# Nanobody variants against CbiX

The target is the cobalamin biosynthesis protein CbiX from Sulfurimonas.

Target sequence: MNGYILLSHGSKVKASNDATREVLEKLRVNIENIELAFLELAEPDFEDAVKKLKTAGVSSVTVLPLFLAPGKHVREDVPHLASTCSKKYDIKIEVLDHIGANSAYAKMIEDILLSR

Starting nanobody binder, numbered sequentially along the chain: QGQLVESGGGLVQPGGSLRLSCADAGSNSGILYMGWYRQAPGKERELVARIYKGGITGYADFVKGRFTISRDNAKSTLYLQMNSLKPEDTAMYYCAKVQKIGMDEVDEYWGQGTRVTVSA

Here is the predicted structure of the unmutated complex.
């Protein structure tokens, strides 16, 4: 059974984190075993999300980093966190390219601009 | 706040070792992560190592296995074991803590720093 993690950078601004939590709730309408995690400044962290999915019986996880242009430490931290959690919880973890590098991103922007 | 106090810095020859300590006089409750950062003269502050509430650690690429972050919860002390030190490790080293302070709110706490100098 596959699970999903949306991985946000996290922010000191509560409203920013809450907006991301609202996106998660919208996605949960149609996607089972999906969680949100924050790298910094907010809960749940990445390990919290992995642990929750493992407890729910998930055997593999797909991670989508919600970064438009990740900095160096973010690019280095995410694979390390994923590898460590994969070993600790005996769960397969695949990390996708961040959303800013996804070809769907440009299409989403186009649709938003042209649907006025 | 003055609740984080670093120690253990000093002058050391290349190849040497130092162990930095960060004493945390604040509450142990609600810590999301703690970390070590460094700032060399004329450069931006950069992450060295971080330890999360579940014990998972992260390291900057330049560490390359030379440093180890750890926390002794009983003593409320964060450590950075620094081995195989190089002149480019010369910097002011800071301890930081990110801690929950209420409903989905966090705050950052920083120490005053301890100086590490690596030179022949």
């Amino acid at each position: 059974m596959n699970g999903y993690i949306l991985l946000s950078h996290g922010s000191k601004v509560k409203a920013s984190n809450d907006a991301t939590r609202e996106v998660l709730e919208k996605l949960r309408v149609n996607i089972e075993n999906i969680e949100l995690a924050f790298l910094e400044l907010a809960e749940p962290d990445f390990e919290d999300a992995v642990k929750k999915l493992k407890t729910a019986g998930v055997s593999s996880v797909t991670v989508l980093p919600l970064f438009l242009a990740p900095g160096k430490h973010v690019r280095e931290d995410v694979p390390h966190l994923a590898s460590t959690c994969s070993k600790k919880y005996d769960i397969k973890i695949e990390v996708l390219d961040h959303i800013g590098a996804n070809s769907a991103y440009a299409k989403m922007i186009e649709d938003i601009l042209l649907s006025r | 706040q003055g609740q984080l106090v670093e120690s253990g810095g000093g002058l050391v020859q290349p190849g040497g070792s130092l162990r930095l300590s960060c004493a945390d006089a604040g509450s142990n409750s609600g810590i999301l992560y703690m970390g070590w950062y460094r700032q060399a003269p004329g450069k931006e502050r950069e992450l060295v190592a971080r330890i999360y509430k579940g014990g998972i650690t992260g390291y900057a690429d330049f560490v390359k296995g030379r440093f180890t972050i750890s926390r002794d919860n009983a003593k409320s002390t964060l450590y950075l074991q620094m081995n195989s030190l190089k002149p480019e490790d010369t910097a002011m080293y800071y301890c930081a803590k990110v801690q929950k302070i209420g409903m989905d709110e966090v705050d950052e706490y920083w120490g005053q720093g301890t100086r590490v100098t690596v030179s022949a």

Every structure and effect on binding described here is computed rather than measured.

## 1. Positions 56 and 103

Problem: How does mutating binder isoleucine 56 to valine and methionine 103 to aspartate stack up against the start?

Solution: It comes out ahead in predicted binding and becomes the working design. In CDR2, the smaller Val56 keeps isoleucine's contacts with target Glu47, Leu81 and Thr84. In CDR3, Asp103 grazes target Lys14, whereas methionine has no steady partner. Charge attraction may help, but neither mutation can be credited alone.

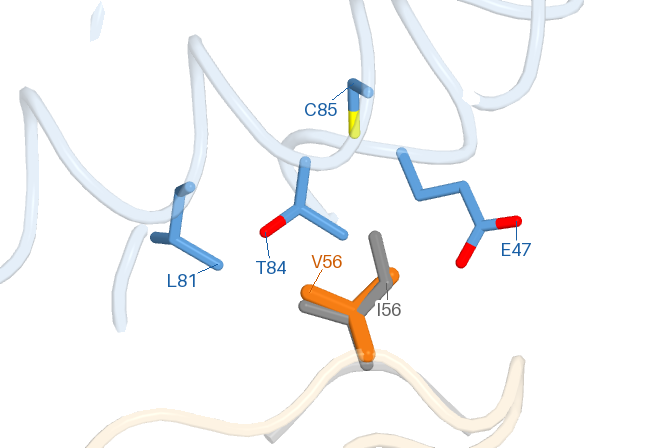
Isoleucine 56 to valine near target Glu47, Leu81, Thr84 and Cys85, with the old side chain gray, the new orange and target residues blue. In every panel, a dashed line is a polar contact in that particular model; a bond that most other predictions lack is treated as absent in the text.

## 2. Positions 52 and 57

Problem: What verdict would you give mutating binder tyrosine 52 to isoleucine and threonine 57 to histidine?

Solution: Unfavourable; predicted binding falls sharply. In the working design's CDR2, Tyr52 rests against target Leu81 and Thr57 brushes target His80. The variant cannot be placed reliably, and either mutation could be responsible.

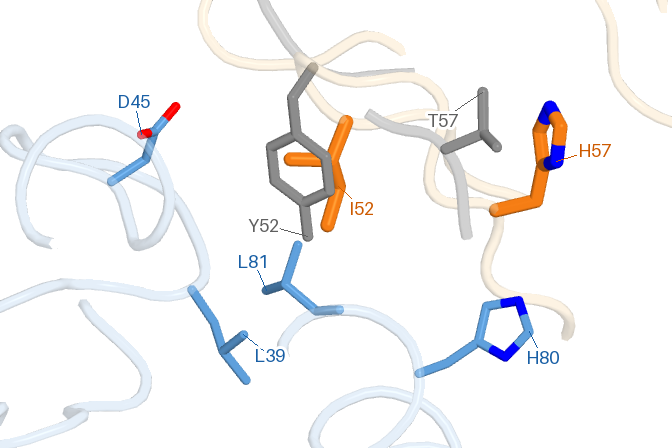
Tyrosine 52 to isoleucine and threonine 57 to histidine, with target Leu39, Asp45, His80 and Leu81.

## 3. Position 32

Problem: Does mutating binder leucine 32 to tyrosine reduce binding?

Solution: Yes, a large reduction is predicted. Leu32, in CDR1, lies against target Ala42 and Glu43. A bulky phenol ring may fit poorly there, though the variant's position is too uncertain to tell.

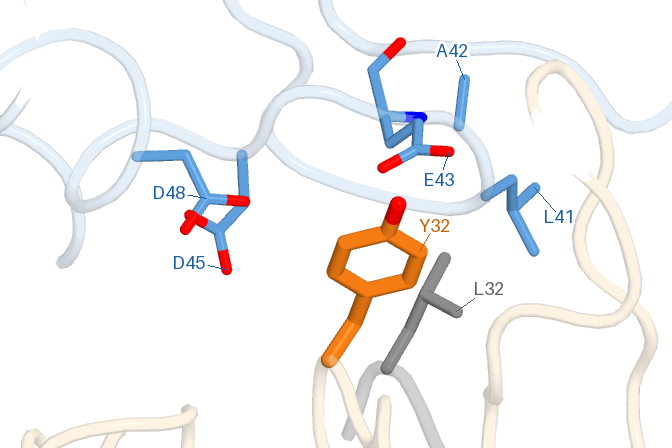
Leucine 32 to tyrosine, with target Leu41, Ala42 and Glu43.

## 4. Position 107

Problem: With aspartate 107 mutated to lysine, does the nanobody bind less well than the working design?

Solution: No, it is predicted to bind about as well, and the mutation is not kept. Neither side chain at this CDR3 position touches the target steadily, which probably explains why reversing the charge matters little.

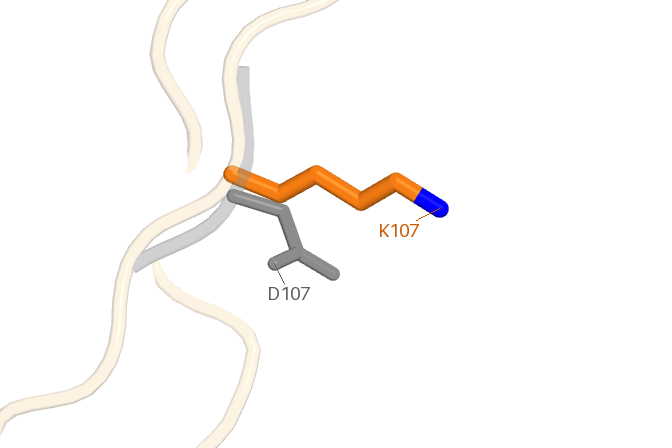
Aspartate 107 to lysine, with no target residue close enough to draw.

## 5. Position 50

Problem: What impact does mutating binder arginine 50 to phenylalanine have on binding strength?

Solution: Predicted strength decreases greatly. Arg50, in CDR2, lies against target Glu40 and forms a salt bridge with it. Phenylalanine has no charge to offer that carboxylate, a plausible reason why no dependable complex emerges.

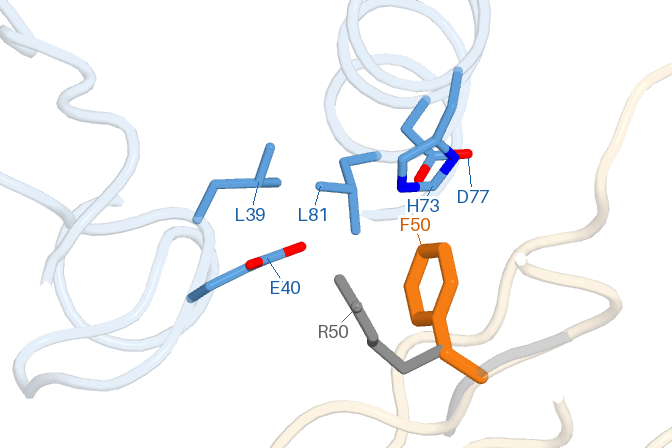
Arginine 50 to phenylalanine, overlaid on the earlier design's pose, with target Leu39, Glu40, His73, Asp77 and Leu81.

## 6. Position 54

Problem: How does mutating binder glycine 54 to asparagine compare with the working design?

Solution: It falls far behind in predicted binding. Gly54, in CDR2, hydrogen bonds through its backbone to target Lys88. Adding a side chain may crowd the site or reshape the loop, but the variant's placement is unreliable.

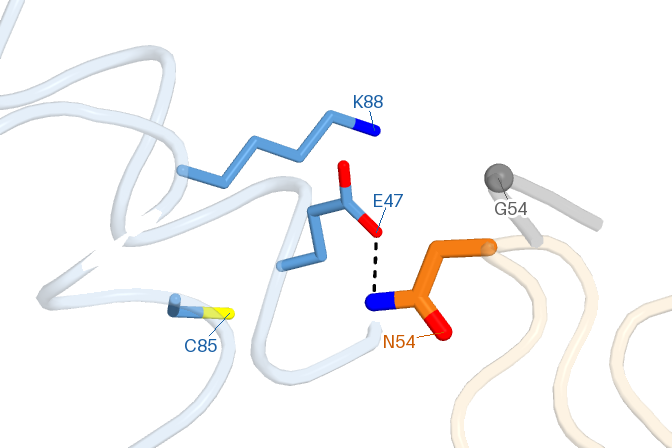
Glycine 54 to asparagine, with target Glu47, Cys85 and Lys88.

## 7. Position 52

Problem: What is your verdict on mutating binder tyrosine 52 to lysine?

Solution: Unfavourable; computed binding drops steeply, with no clear binding arrangement. Tyrosine offers target Leu81 a broad ring, which flexible, charged lysine probably cannot replace. Losing that ring could also explain variant 2.

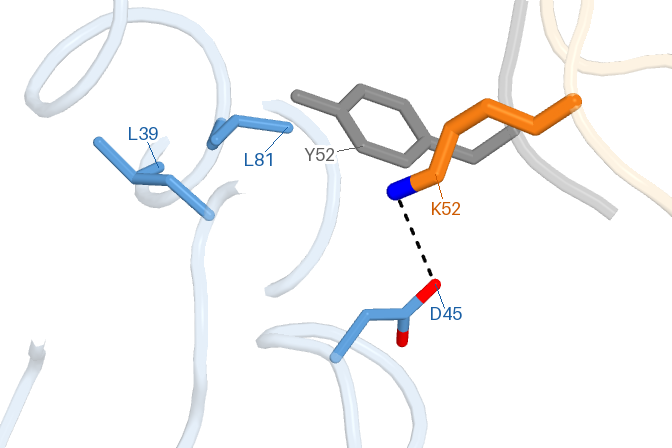
Tyrosine 52 to lysine, with target Leu39, Asp45 and Leu81.

## 8. Position 59

Problem: Does mutating binder tyrosine 59 to tryptophan reduce binding?

Solution: No, predicted binding increases, and this becomes the working design. Tyr59, in CDR2, only skims target Asp77. Trp59 rests on target His80, hydrogen bonds to it, and makes backbone hydrogen bonds to both residues.

Elsewhere, binder Val56, Asp61 and Val106 gain contacts with target Cys85, His80 and Lys12 respectively, while binder Glu108 loses its salt bridge to that lysine. The larger ring seems to seat the loop better against the target helix.

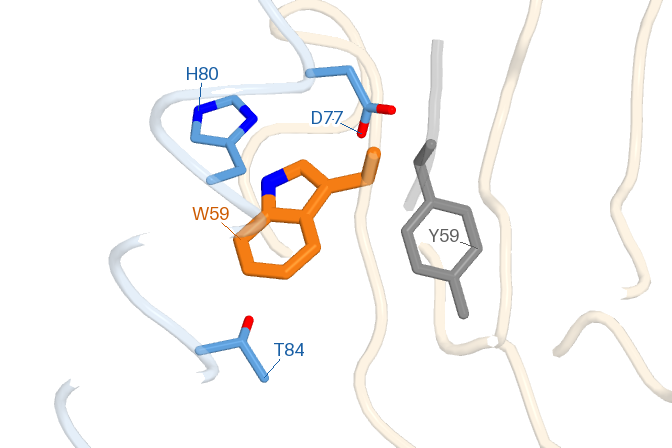
Tyrosine 59 to tryptophan, with target Asp77, His80 and Thr84.

## 9. Positions 33 and 56

Problem: Does the nanobody bind less well after mutating tyrosine 33 to proline and valine 56 to isoleucine?

Solution: Yes, far less well in the prediction, which finds no convincing placement. Tyr33, in CDR1, contacts target Glu40 and hydrogen bonds to the backbone of target Leu41. Binder Val56 touches target Glu47, Leu81, Thr84 and Cys85. Proline cannot supply tyrosine's hydrogen bond and isoleucine adds bulk, but their effects cannot be separated.

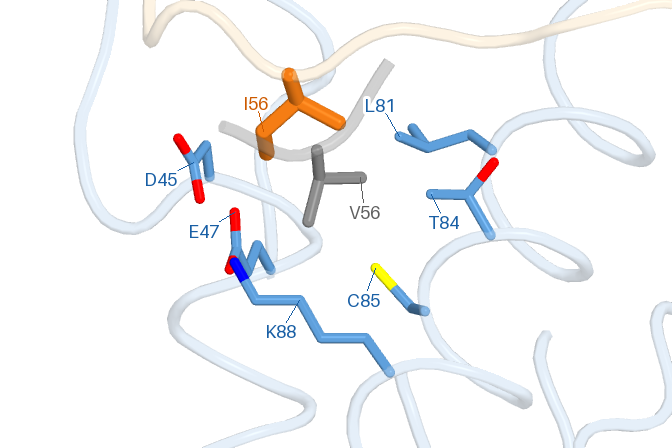
Valine 56 to isoleucine, with target Glu47, Leu81, Thr84 and Cys85.

## 10. Position 106

Problem: How does mutating binder valine 106 to serine affect binding strength?

Solution: Modelled strength decreases greatly, and the complex becomes uncertain. Val106, in CDR3, nestles against target Lys12 and Leu41. Small, polar serine probably covers that nonpolar leucine poorly.

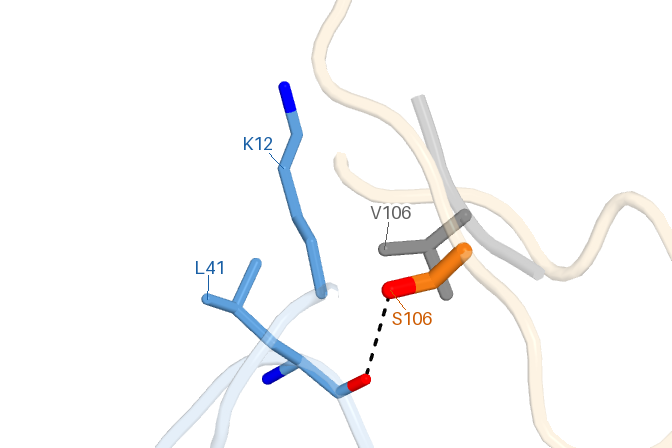
Valine 106 to serine, with target Lys12 and Leu41.

## 11. Position 58

Problem: How does mutating binder glycine 58 to isoleucine stack up against the working design?

Solution: It moves ahead in predicted binding and is carried forward. Gly58, in CDR2, hardly reaches target Asp77, whereas Ile58 fits against target Asp77, His80 and Leu81. Binder Val56 loses contact with that leucine, and binder Trp59 gives up hydrogen bonds to target Asp77 and His80. Filling the space beside the helix apparently outweighs these losses.

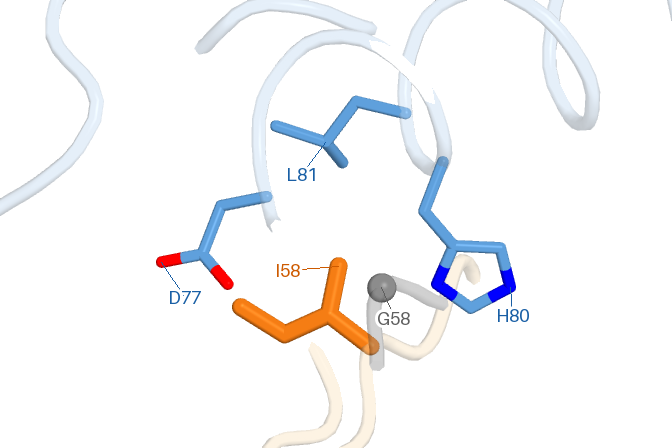
Glycine 58 to isoleucine, with target Asp77, His80 and Leu81.

## 12. Positions 32 and 58

Problem: What verdict would you give mutating binder leucine 32 to phenylalanine and isoleucine 58 to leucine?

Solution: Unfavourable; predicted binding goes far down. Phe32 retains target Ala42 and Glu43 and adds Leu41, while binder Val56 gains a backbone hydrogen bond to target Glu47. Leu58 keeps target Asp77 but loses His80 and Leu81, perhaps because it branches differently. This pair alone cannot show which mutation is costly.

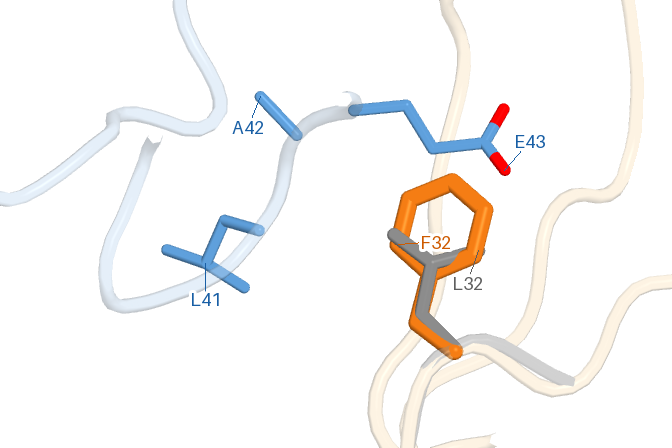
Leucine 32 to phenylalanine, with target Leu41, Ala42 and Glu43.

## 13. Position 33

Problem: Does mutating binder tyrosine 33 to arginine reduce binding?

Solution: Yes, predicted binding is much reduced. Arg33 gains a salt bridge with target Glu40 but loses tyrosine's hydrogen bond to the target Leu41 backbone. Binder Arg50 gains a salt bridge with target Asp77 but stops packing against Glu40, and binder Tyr52 loses target Leu39 and Asp45. The new charge pairs apparently cannot compensate for the disturbed fit.

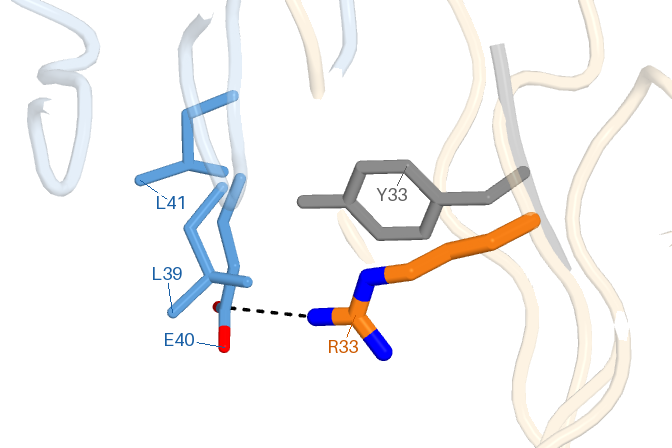
Tyrosine 33 to arginine, with target Leu39, Glu40 and Leu41.

## 14. Position 32

Problem: Does the nanobody bind less well after mutating only leucine 32 to phenylalanine?

Solution: Yes, it is predicted to bind far less well. Phe32 again adds target Leu41 to Ala42 and Glu43, and binder Leu47 now meets target His73. These added contacts do not explain the drop. Since this mutation is costly by itself, the effect of Leu58 in variant 12 remains unknown.

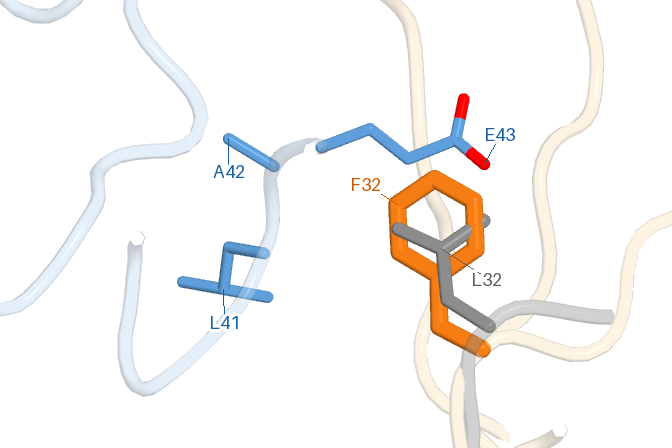
Leucine 32 to phenylalanine, with target Leu41, Ala42 and Glu43.

## 15. Positions 32 and 52

Problem: What is the impact of mutating binder leucine 32 to alanine and tyrosine 52 to serine?

Solution: Expected binding strength decreases sharply, with no trustworthy arrangement. In the working design, Leu32 touches target Ala42 and Glu43, while Tyr52 contacts target Asp45 and Leu81 and hydrogen bonds to the target Leu39 backbone. Shortening both probably removes too much contact surface, though each one's share is unknown.

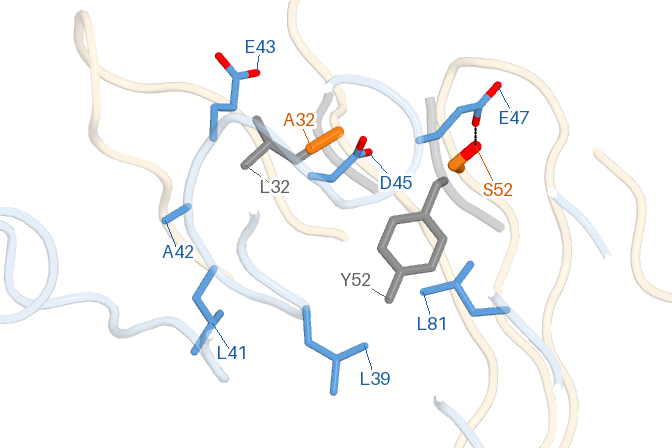
Leucine 32 to alanine and tyrosine 52 to serine, with target Leu39, Ala42, Glu43, Asp45 and Leu81.

## 16. Position 32

Problem: How does mutating binder leucine 32 to threonine compare with the working design?

Solution: It lands far behind in computed binding. Thr32 touches and hydrogen bonds to target Glu43 but loses Ala42. Binder Asp104 shifts from target Lys14 to Arg21, and binder Glu105 takes over the lysine contact. A polar bond seems a poor substitute for leucine's nonpolar fit.

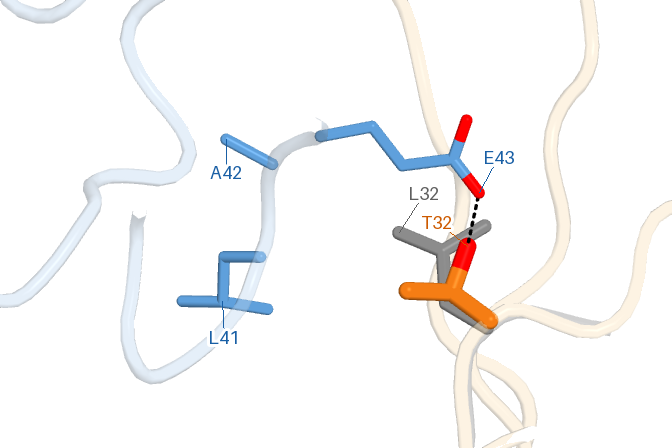
Leucine 32 to threonine, with target Leu41, Ala42 and Glu43.

## What this target wants

The best design is variant 11, predicted to bind far better than the start. It carries isoleucine 56 to valine, glycine 58 to isoleucine, tyrosine 59 to tryptophan and methionine 103 to aspartate.

Final sequence: QGQLVESGGGLVQPGGSLRLSCADAGSNSGILYMGWYRQAPGKERELVARIYKGGVTIWADFVKGRFTISRDNAKSTLYLQMNSLKPEDTAMYYCAKVQKIGDDEVDEYWGQGTRVTVSA

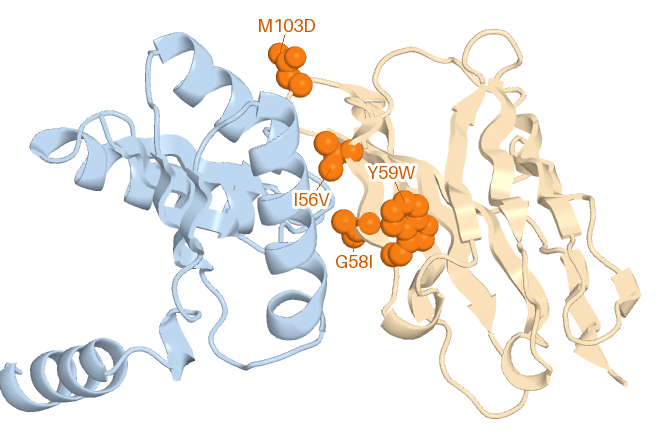
The whole final complex, with the target pale blue, the binder pale orange and side chains that differ from the start as orange spheres.

Along the target's Leu39 to Asp45 loop, the predictions favour a binder with Leu32, Tyr33, Tyr52 and Val106, combining close nonpolar packing with hydrogen bonds to the target backbone. Positive side chains complement the acids here: binder Arg50 pairs with target Glu40, and binder Lys53 and Lys100, neither varied, both pair with target Glu43.

Along the target's helical Asp77 to Lys88 stretch, they favour branched, nonpolar Ile58, large aromatic Trp59 and glycine at binder position 54. Binder Val56 and Asp103 are supported only as a pair, while position 107 tolerates either charge.

The predictions argue against making binder Leu32 aromatic or smaller, replacing Tyr33 or Tyr52, removing Arg50's charge, enlarging Gly54 or making Val106 polar. They favour preserving this fit even where a replacement offers an extra salt bridge or hydrogen bond.